Client: My target is a two-component response regulator from Lewinellaceae: MTPHRVLLIEDDPLEAALAKRTLRQIDKSIDVVFLRDGAHFLQFYQKNHPVKGISLAIMDLHMPRVDGFGVLQKLQDAGQRAPFPIVMFSSSEDQEEIDQAYSLGASAFVRKPTAPKAYRAAMEHIVNFWLTTNRR
The starting minibinder is: QEEFDFFDYEEFVENNSDEEVQKELKSIRDEARGFYDEMERNGSSPKERYDVEDYFVDQYEELQEAYDEKKKEEEEEQ
How does it sit?

Consultant: Every structure and outcome here is a computed prediction, not a laboratory measurement. The binder's second and third helices cover a nonpolar patch formed by the target's Pro13, Leu14, Ala17 and Leu18, and reach its Pro116. Salt bridges line the edges: binder Arg29 and Arg33 meet target Asp12, while the third helix's acidic residues meet target Lys20, Arg21 and Arg24.

Client: What does mutating the binder's tyrosine 36 to leucine do?

Consultant: Predicted affinity is much higher, making this mutant the incumbent, the design to beat. Both side chains rest against target Pro13 from the second helix, but binder Ala32 now reaches target Leu14. Removing the bulky ring may let the helix settle.

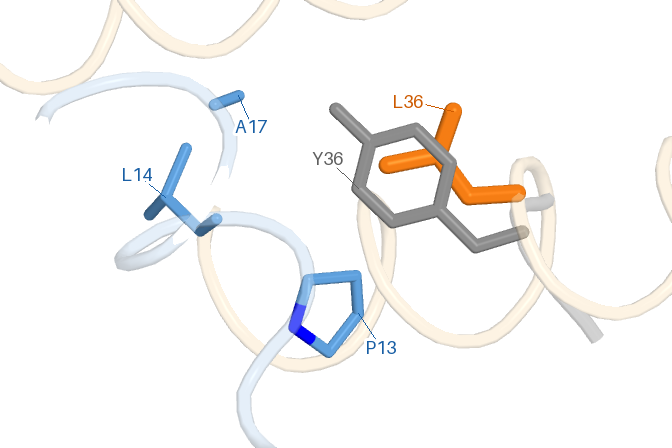
Tyrosine 36 to leucine, old side chain gray and new orange, with target Pro13, Leu14 and Ala17 in blue. In every panel, a dashed line is a polar contact in that particular model; some don't hold up in repeat predictions, and the text doesn't count them.

Client: And arginine 33 to glutamate, glutamate 40 to asparagine and tyrosine 60 to glutamate?

Consultant: Predicted binding is greatly reduced. The binder sits differently, and these positions lose their respective contacts with target Pro13, Arg36 and Leu14. No single mutation can be blamed.

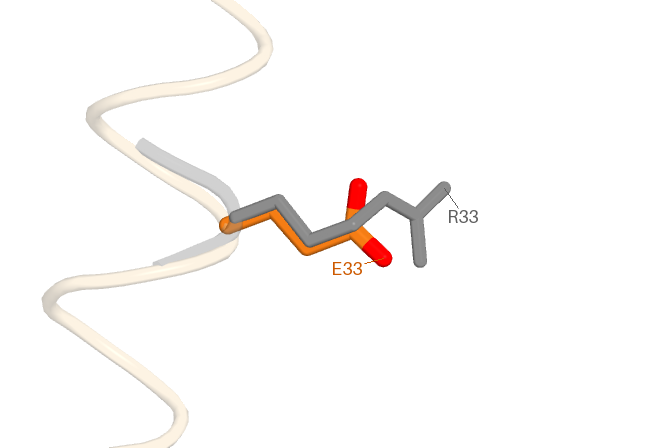
Arginine 33 to glutamate, with the old binder superimposed on the new pose.

Client: What about glutamate 40 to glutamine, valine 57 to phenylalanine and tyrosine 60 to methionine?

Consultant: Predicted affinity decreases sharply, and no reliable placement emerges. Binder Val57 nestles among target Ala17, Leu18 and Arg21, where a ring may not fit, though the other mutations could also matter.

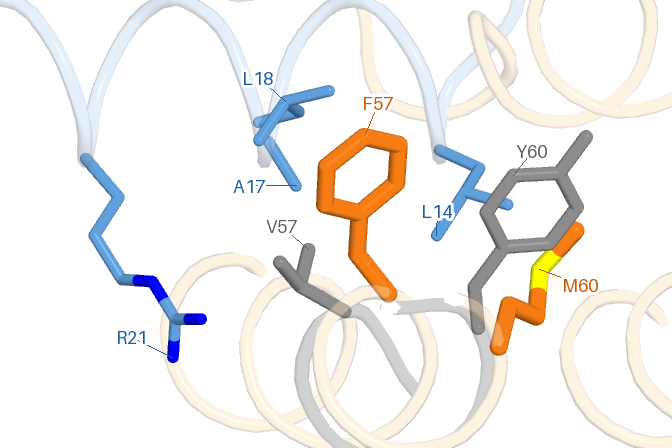
Valine 57 to phenylalanine and tyrosine 60 to methionine in the earlier pose, with target Leu14, Ala17, Leu18 and Arg21.

Client: Aspartate 54 to tyrosine, aspartate 58 to glutamine and glutamate 65 to tyrosine?

Consultant: These are predicted to impair binding severely, leaving the pose uncertain. Both aspartates pair with target Arg21, and the glutamate lies against target Pro116. Removing those charges plausibly contributes.

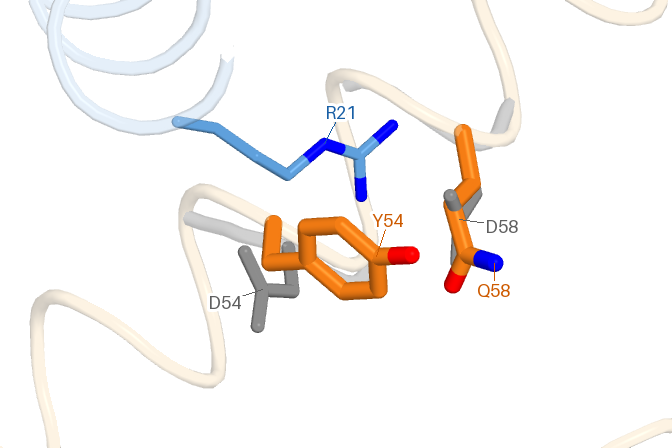
Aspartate 54 to tyrosine and aspartate 58 to glutamine in the earlier pose, with target Arg21.

Client: Suppose we change arginine 29 to asparagine, glutamate 53 to arginine and phenylalanine 56 to methionine?

Consultant: Predicted affinity is far lower, with no dependable arrangement. The changes remove the partners of target Asp12, Glu15 and Lys20, probably a greater loss than the phenylalanine, which only grazes target Leu14.

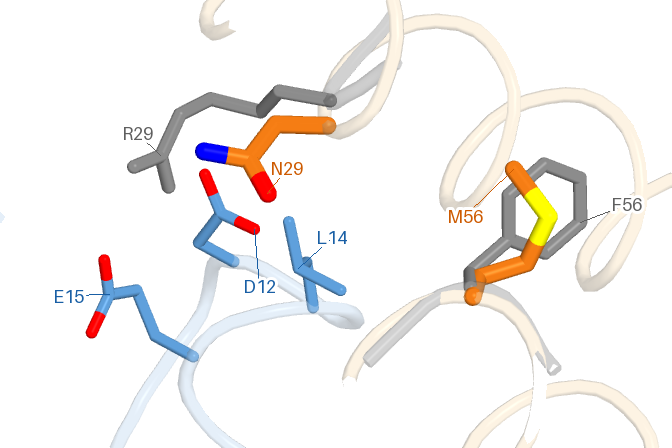
Arginine 29 to asparagine and phenylalanine 56 to methionine in the earlier pose, with target Asp12, Leu14 and Glu15.

Client: Aspartate 54 to glycine alone?

Consultant: Predicted binding is reduced. A backbone hydrogen bond replaces the salt bridge to target Arg21, apparently without compensating for it. Glycine may also loosen the third helix.

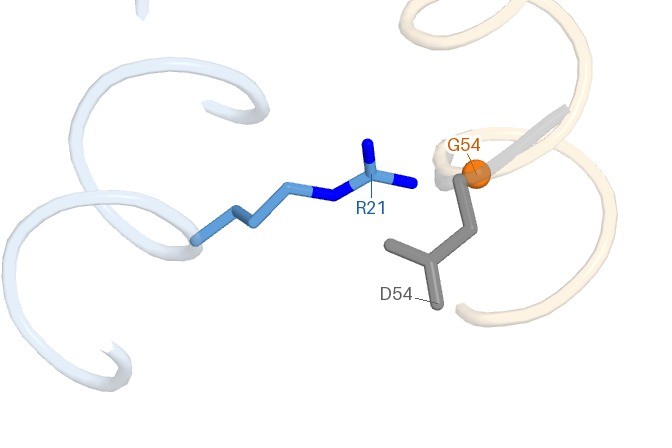
Aspartate 54 to glycine beside target Arg21.

Client: How does valine 57 to isoleucine fare?

Consultant: Predicted affinity decreases. Both residues touch target Ala17, Leu18 and Arg21, so the contacts don't explain it. Space may be tight.

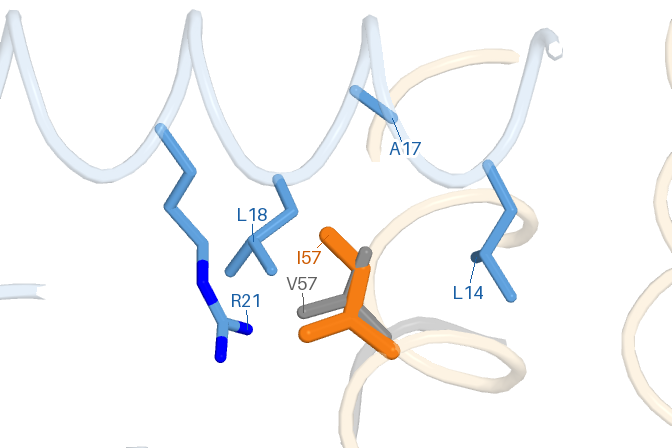
Valine 57 to isoleucine among target Leu14, Ala17, Leu18 and Arg21.

Client: And glutamate 53 to lysine?

Consultant: The modelled interface deteriorates badly, and the binder cannot be placed with confidence. The glutamate lies against target Ala17 and pairs with target Lys20, so reversing its charge probably turns attraction into repulsion.

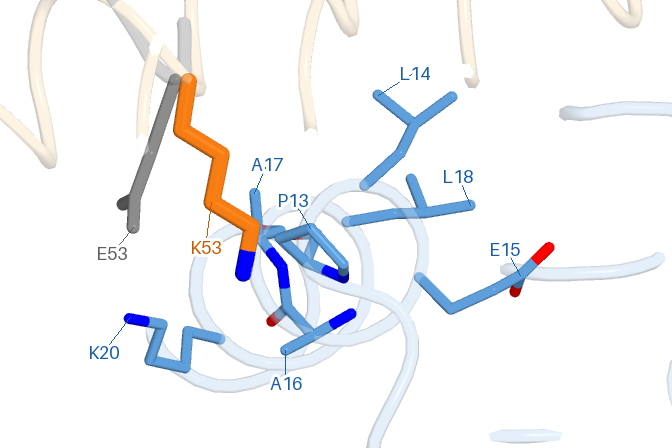
Glutamate 53 to lysine in the earlier pose, with target residues including Ala17 and Lys20.

Client: Leucine 36 to proline, aspartate 58 to glycine and glutamate 61 to glycine?

Consultant: Predicted affinity is much lower. The binder repositions, and these sites lose their hold on target Pro13, Arg21 and Pro116. Proline and glycine both tend to destabilize helices, which may compound the loss.

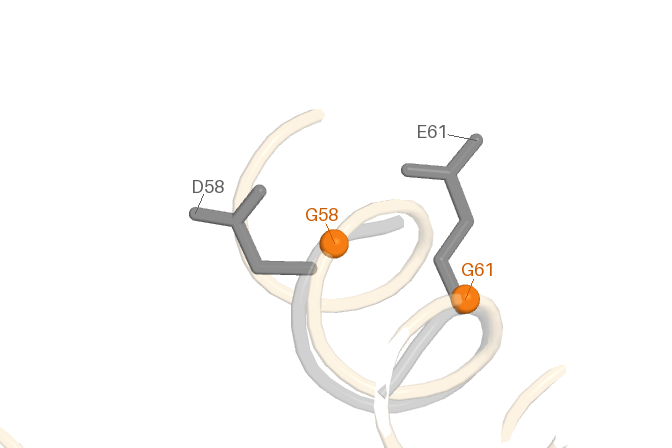
Aspartate 58 and glutamate 61 to glycine, with the old binder superimposed on the new pose.

Client: What happens with valine 57 to alanine?

Consultant: Predicted binding is strongly reduced. Alanine keeps target Arg21 but loses Ala17 and Leu18; the pose shifts, and binder Ala32 leaves target Leu14. Together with the isoleucine mutant, this suggests a valine-sized space.

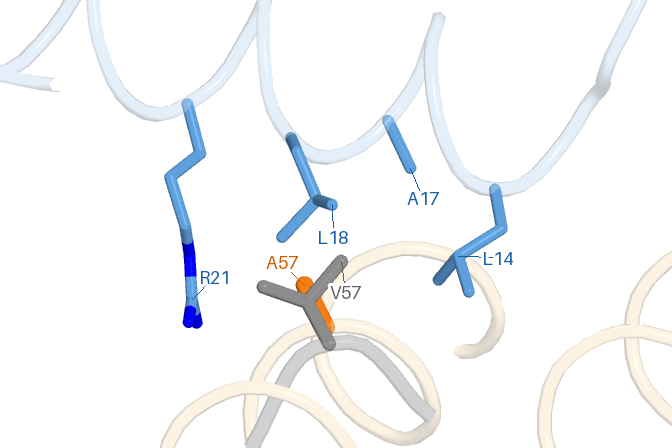
Valine 57 to alanine with target Leu14, Ala17, Leu18 and Arg21.

Client: Arginine 29 to phenylalanine, arginine 33 to leucine and aspartate 54 to tyrosine?

Consultant: Predicted affinity decreases steeply, without a trustworthy pose. The uncharged replacements cannot keep the salt bridges to target Asp12, Glu15 and Arg21, a likely cause.

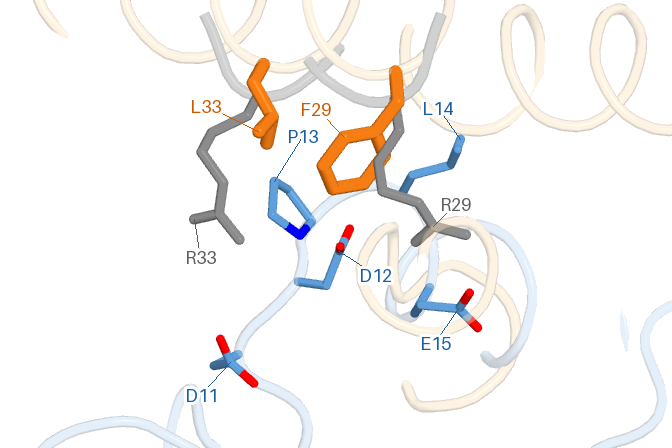
Arginine 29 to phenylalanine and arginine 33 to leucine in the earlier pose, with target Asp11 through Glu15.

Client: What about leucine 36 to aspartate?

Consultant: Predicted binding is essentially unchanged, so leucine stays. Aspartate still touches target Pro13 and adds a salt bridge to target Arg36, while binder Ala32 loses target Leu14. These may offset each other, and the position seems to accept either chemistry in something smaller than tyrosine.

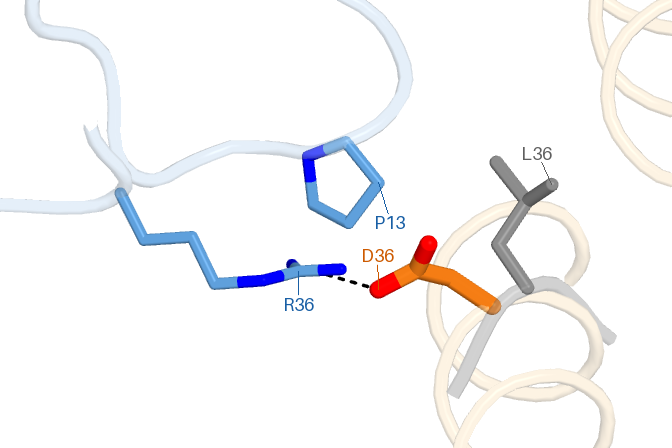
Leucine 36 to aspartate with target Pro13 and Arg36.

Client: Glutamate 61 to leucine, glutamate 65 to glutamine and aspartate 68 to alanine?

Consultant: The modelled interface improves, and this mutant becomes the incumbent. On the binder's third helix, Leu61 trades a salt bridge with target Arg21 for packing against Leu18, while keeping Pro116. Binder Gln65 stays on target Pro116, and binder Ala68 settles against target Ala115. This nonpolar stretch may prefer uncharged partners, but no mutation is isolated. Elsewhere, target Glu15 loses binder Arg29 and gains a hydrogen bond from binder Tyr60.

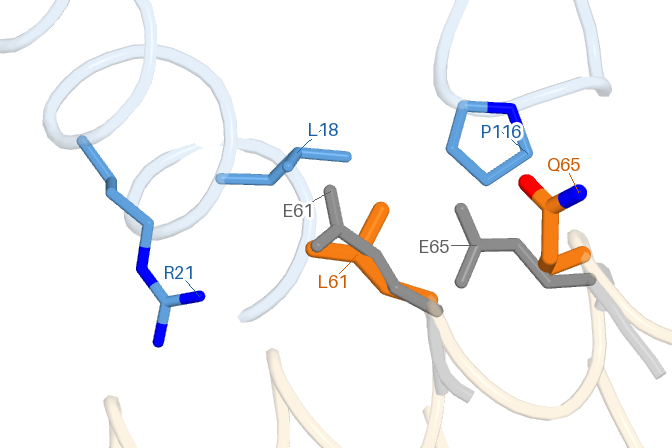
Glutamate 61 to leucine and glutamate 65 to glutamine with target Leu18, Arg21 and Pro116.

Client: Aspartate 54 to glutamate, phenylalanine 56 to valine and valine 57 to proline?

Consultant: Predicted affinity is far lower, and the placement is unresolved. Proline may distort the helix just where the valine meets target Leu14, Ala17, Leu18 and Arg21. Lengthening the aspartate could also disturb its pairing with that arginine.

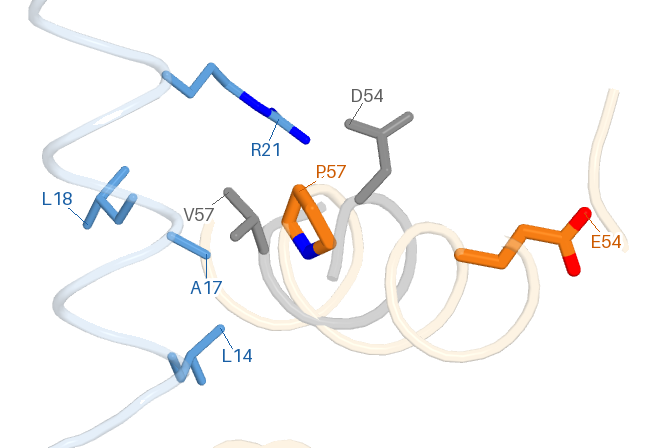
Valine 57 to proline and aspartate 54 to glutamate in the earlier pose, with target Leu14, Ala17, Leu18 and Arg21.

Client: And glutamine 22 to phenylalanine?

Consultant: Predicted binding is about the same, so the mutation is not kept. This second-helix glutamine has no lasting target contact, and the ring merely brushes target Thr114, presumably too lightly to matter.

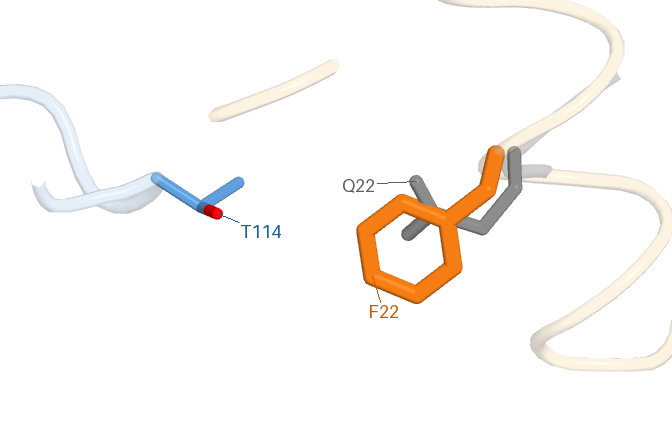
Glutamine 22 to phenylalanine near target Thr114.

Client: Glutamine 64 to methionine?

Consultant: Predicted affinity increases, giving a new incumbent. Glutamine hydrogen-bonds to the backbone of target Thr114; methionine packs against that residue instead and retains target Pro116. A flexible nonpolar chain may fit this surface better. Binder Tyr60 also gains packing against target Glu15.

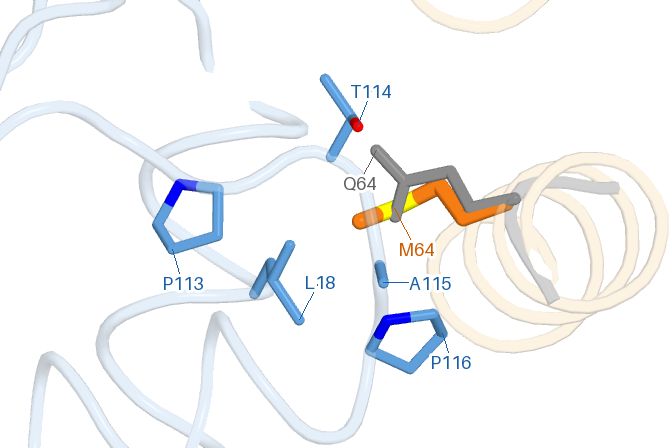
Glutamine 64 to methionine with target Leu18 and Pro113 through Pro116.

Client: Phenylalanine 12 to tyrosine, lysine 26 to aspartate and alanine 32 to leucine?

Consultant: The modelled interface deteriorates greatly. The first two positions make no stable target contact before or after. Binder Leu32 touches target Pro13 as well as Leu14, but binder Arg33 loses its bonds to target Asp11 and Asp12. The added bulk may displace that arginine, though the mutations aren't separated.

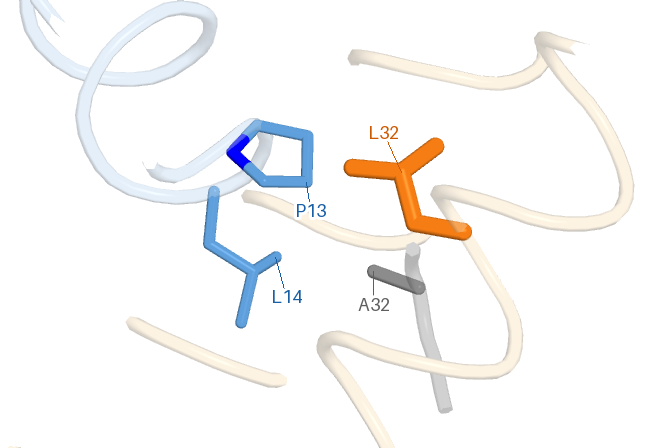
Alanine 32 to leucine with target Pro13 and Leu14.

Client: Glutamate 53 to tyrosine, valine 57 to glutamate and leucine 61 to methionine?

Consultant: This mutant is predicted to impair binding heavily, and finds no convincing pose. It removes the partner of target Lys20, puts charge against the nonpolar patch and alters the side chain facing target Leu18 and Pro116. Any of these could contribute.

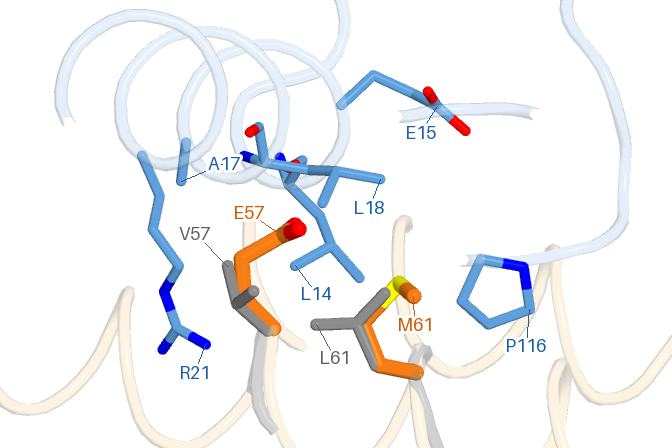
Valine 57 to glutamate and leucine 61 to methionine in the earlier pose, with target residues including Leu18, Arg21 and Pro116.

Client: Arginine 29 to asparagine, leucine 61 to tyrosine and glutamine 65 to valine?

Consultant: Predicted binding is much reduced, with the pose in doubt. Asparagine cannot keep the salt bridge to target Asp12, and tyrosine might crowd target Leu18 and Pro116; each mutation's share is unknown.

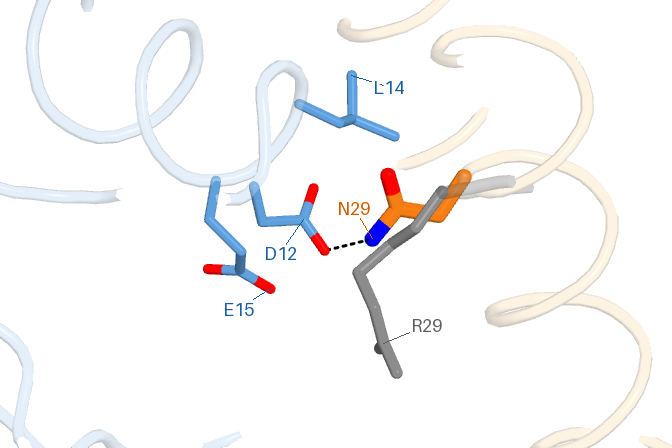
Arginine 29 to asparagine with target Asp12, Leu14 and Glu15.

Client: Which design is best overall?

Consultant: The incumbent carrying Leu36, Leu61, Met64, Gln65 and Ala68, whose modelled interface is confident and whose predicted affinity is far higher than the start's: QEEFDFFDYEEFVENNSDEEVQKELKSIRDEARGFLDEMERNGSSPKERYDVEDYFVDQYLELMQAYAEKKKEEEEEQ

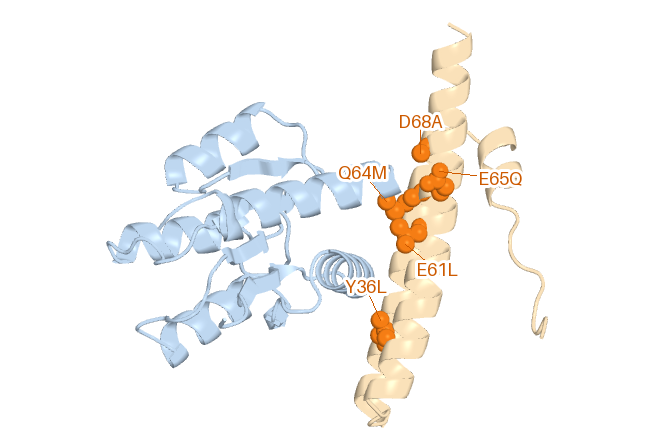
The final complex, target pale blue and binder pale orange, with side chains changed from the start as orange spheres.

Client: So what does this target want from a binder?

Consultant: The predictions favor a closely fitted nonpolar center flanked by complementary charges. Binder Val57 and Tyr60 cover target Leu14 and Leu18, with valine preferred to both alanine and isoleucine. On one side, binder Arg29 and Arg33 supply positive charge around target Asp11 and Asp12. On the other, binder Glu53 pairs with target Lys20, and binder Asp54 and Asp58 with target Arg21.

Around target Thr114 to Pro116, they favor methionine at binder position 64 and, as a group, uncharged Leu61, Gln65 and Ala68. Binder position 36 suits something smaller than tyrosine, and 32 may need to stay small. They argue against reversing the charge at 53 or removing it at 54 and, less certainly because those mutations mostly come in combinations, against losing the arginines or putting proline or glycine in the contacting helices.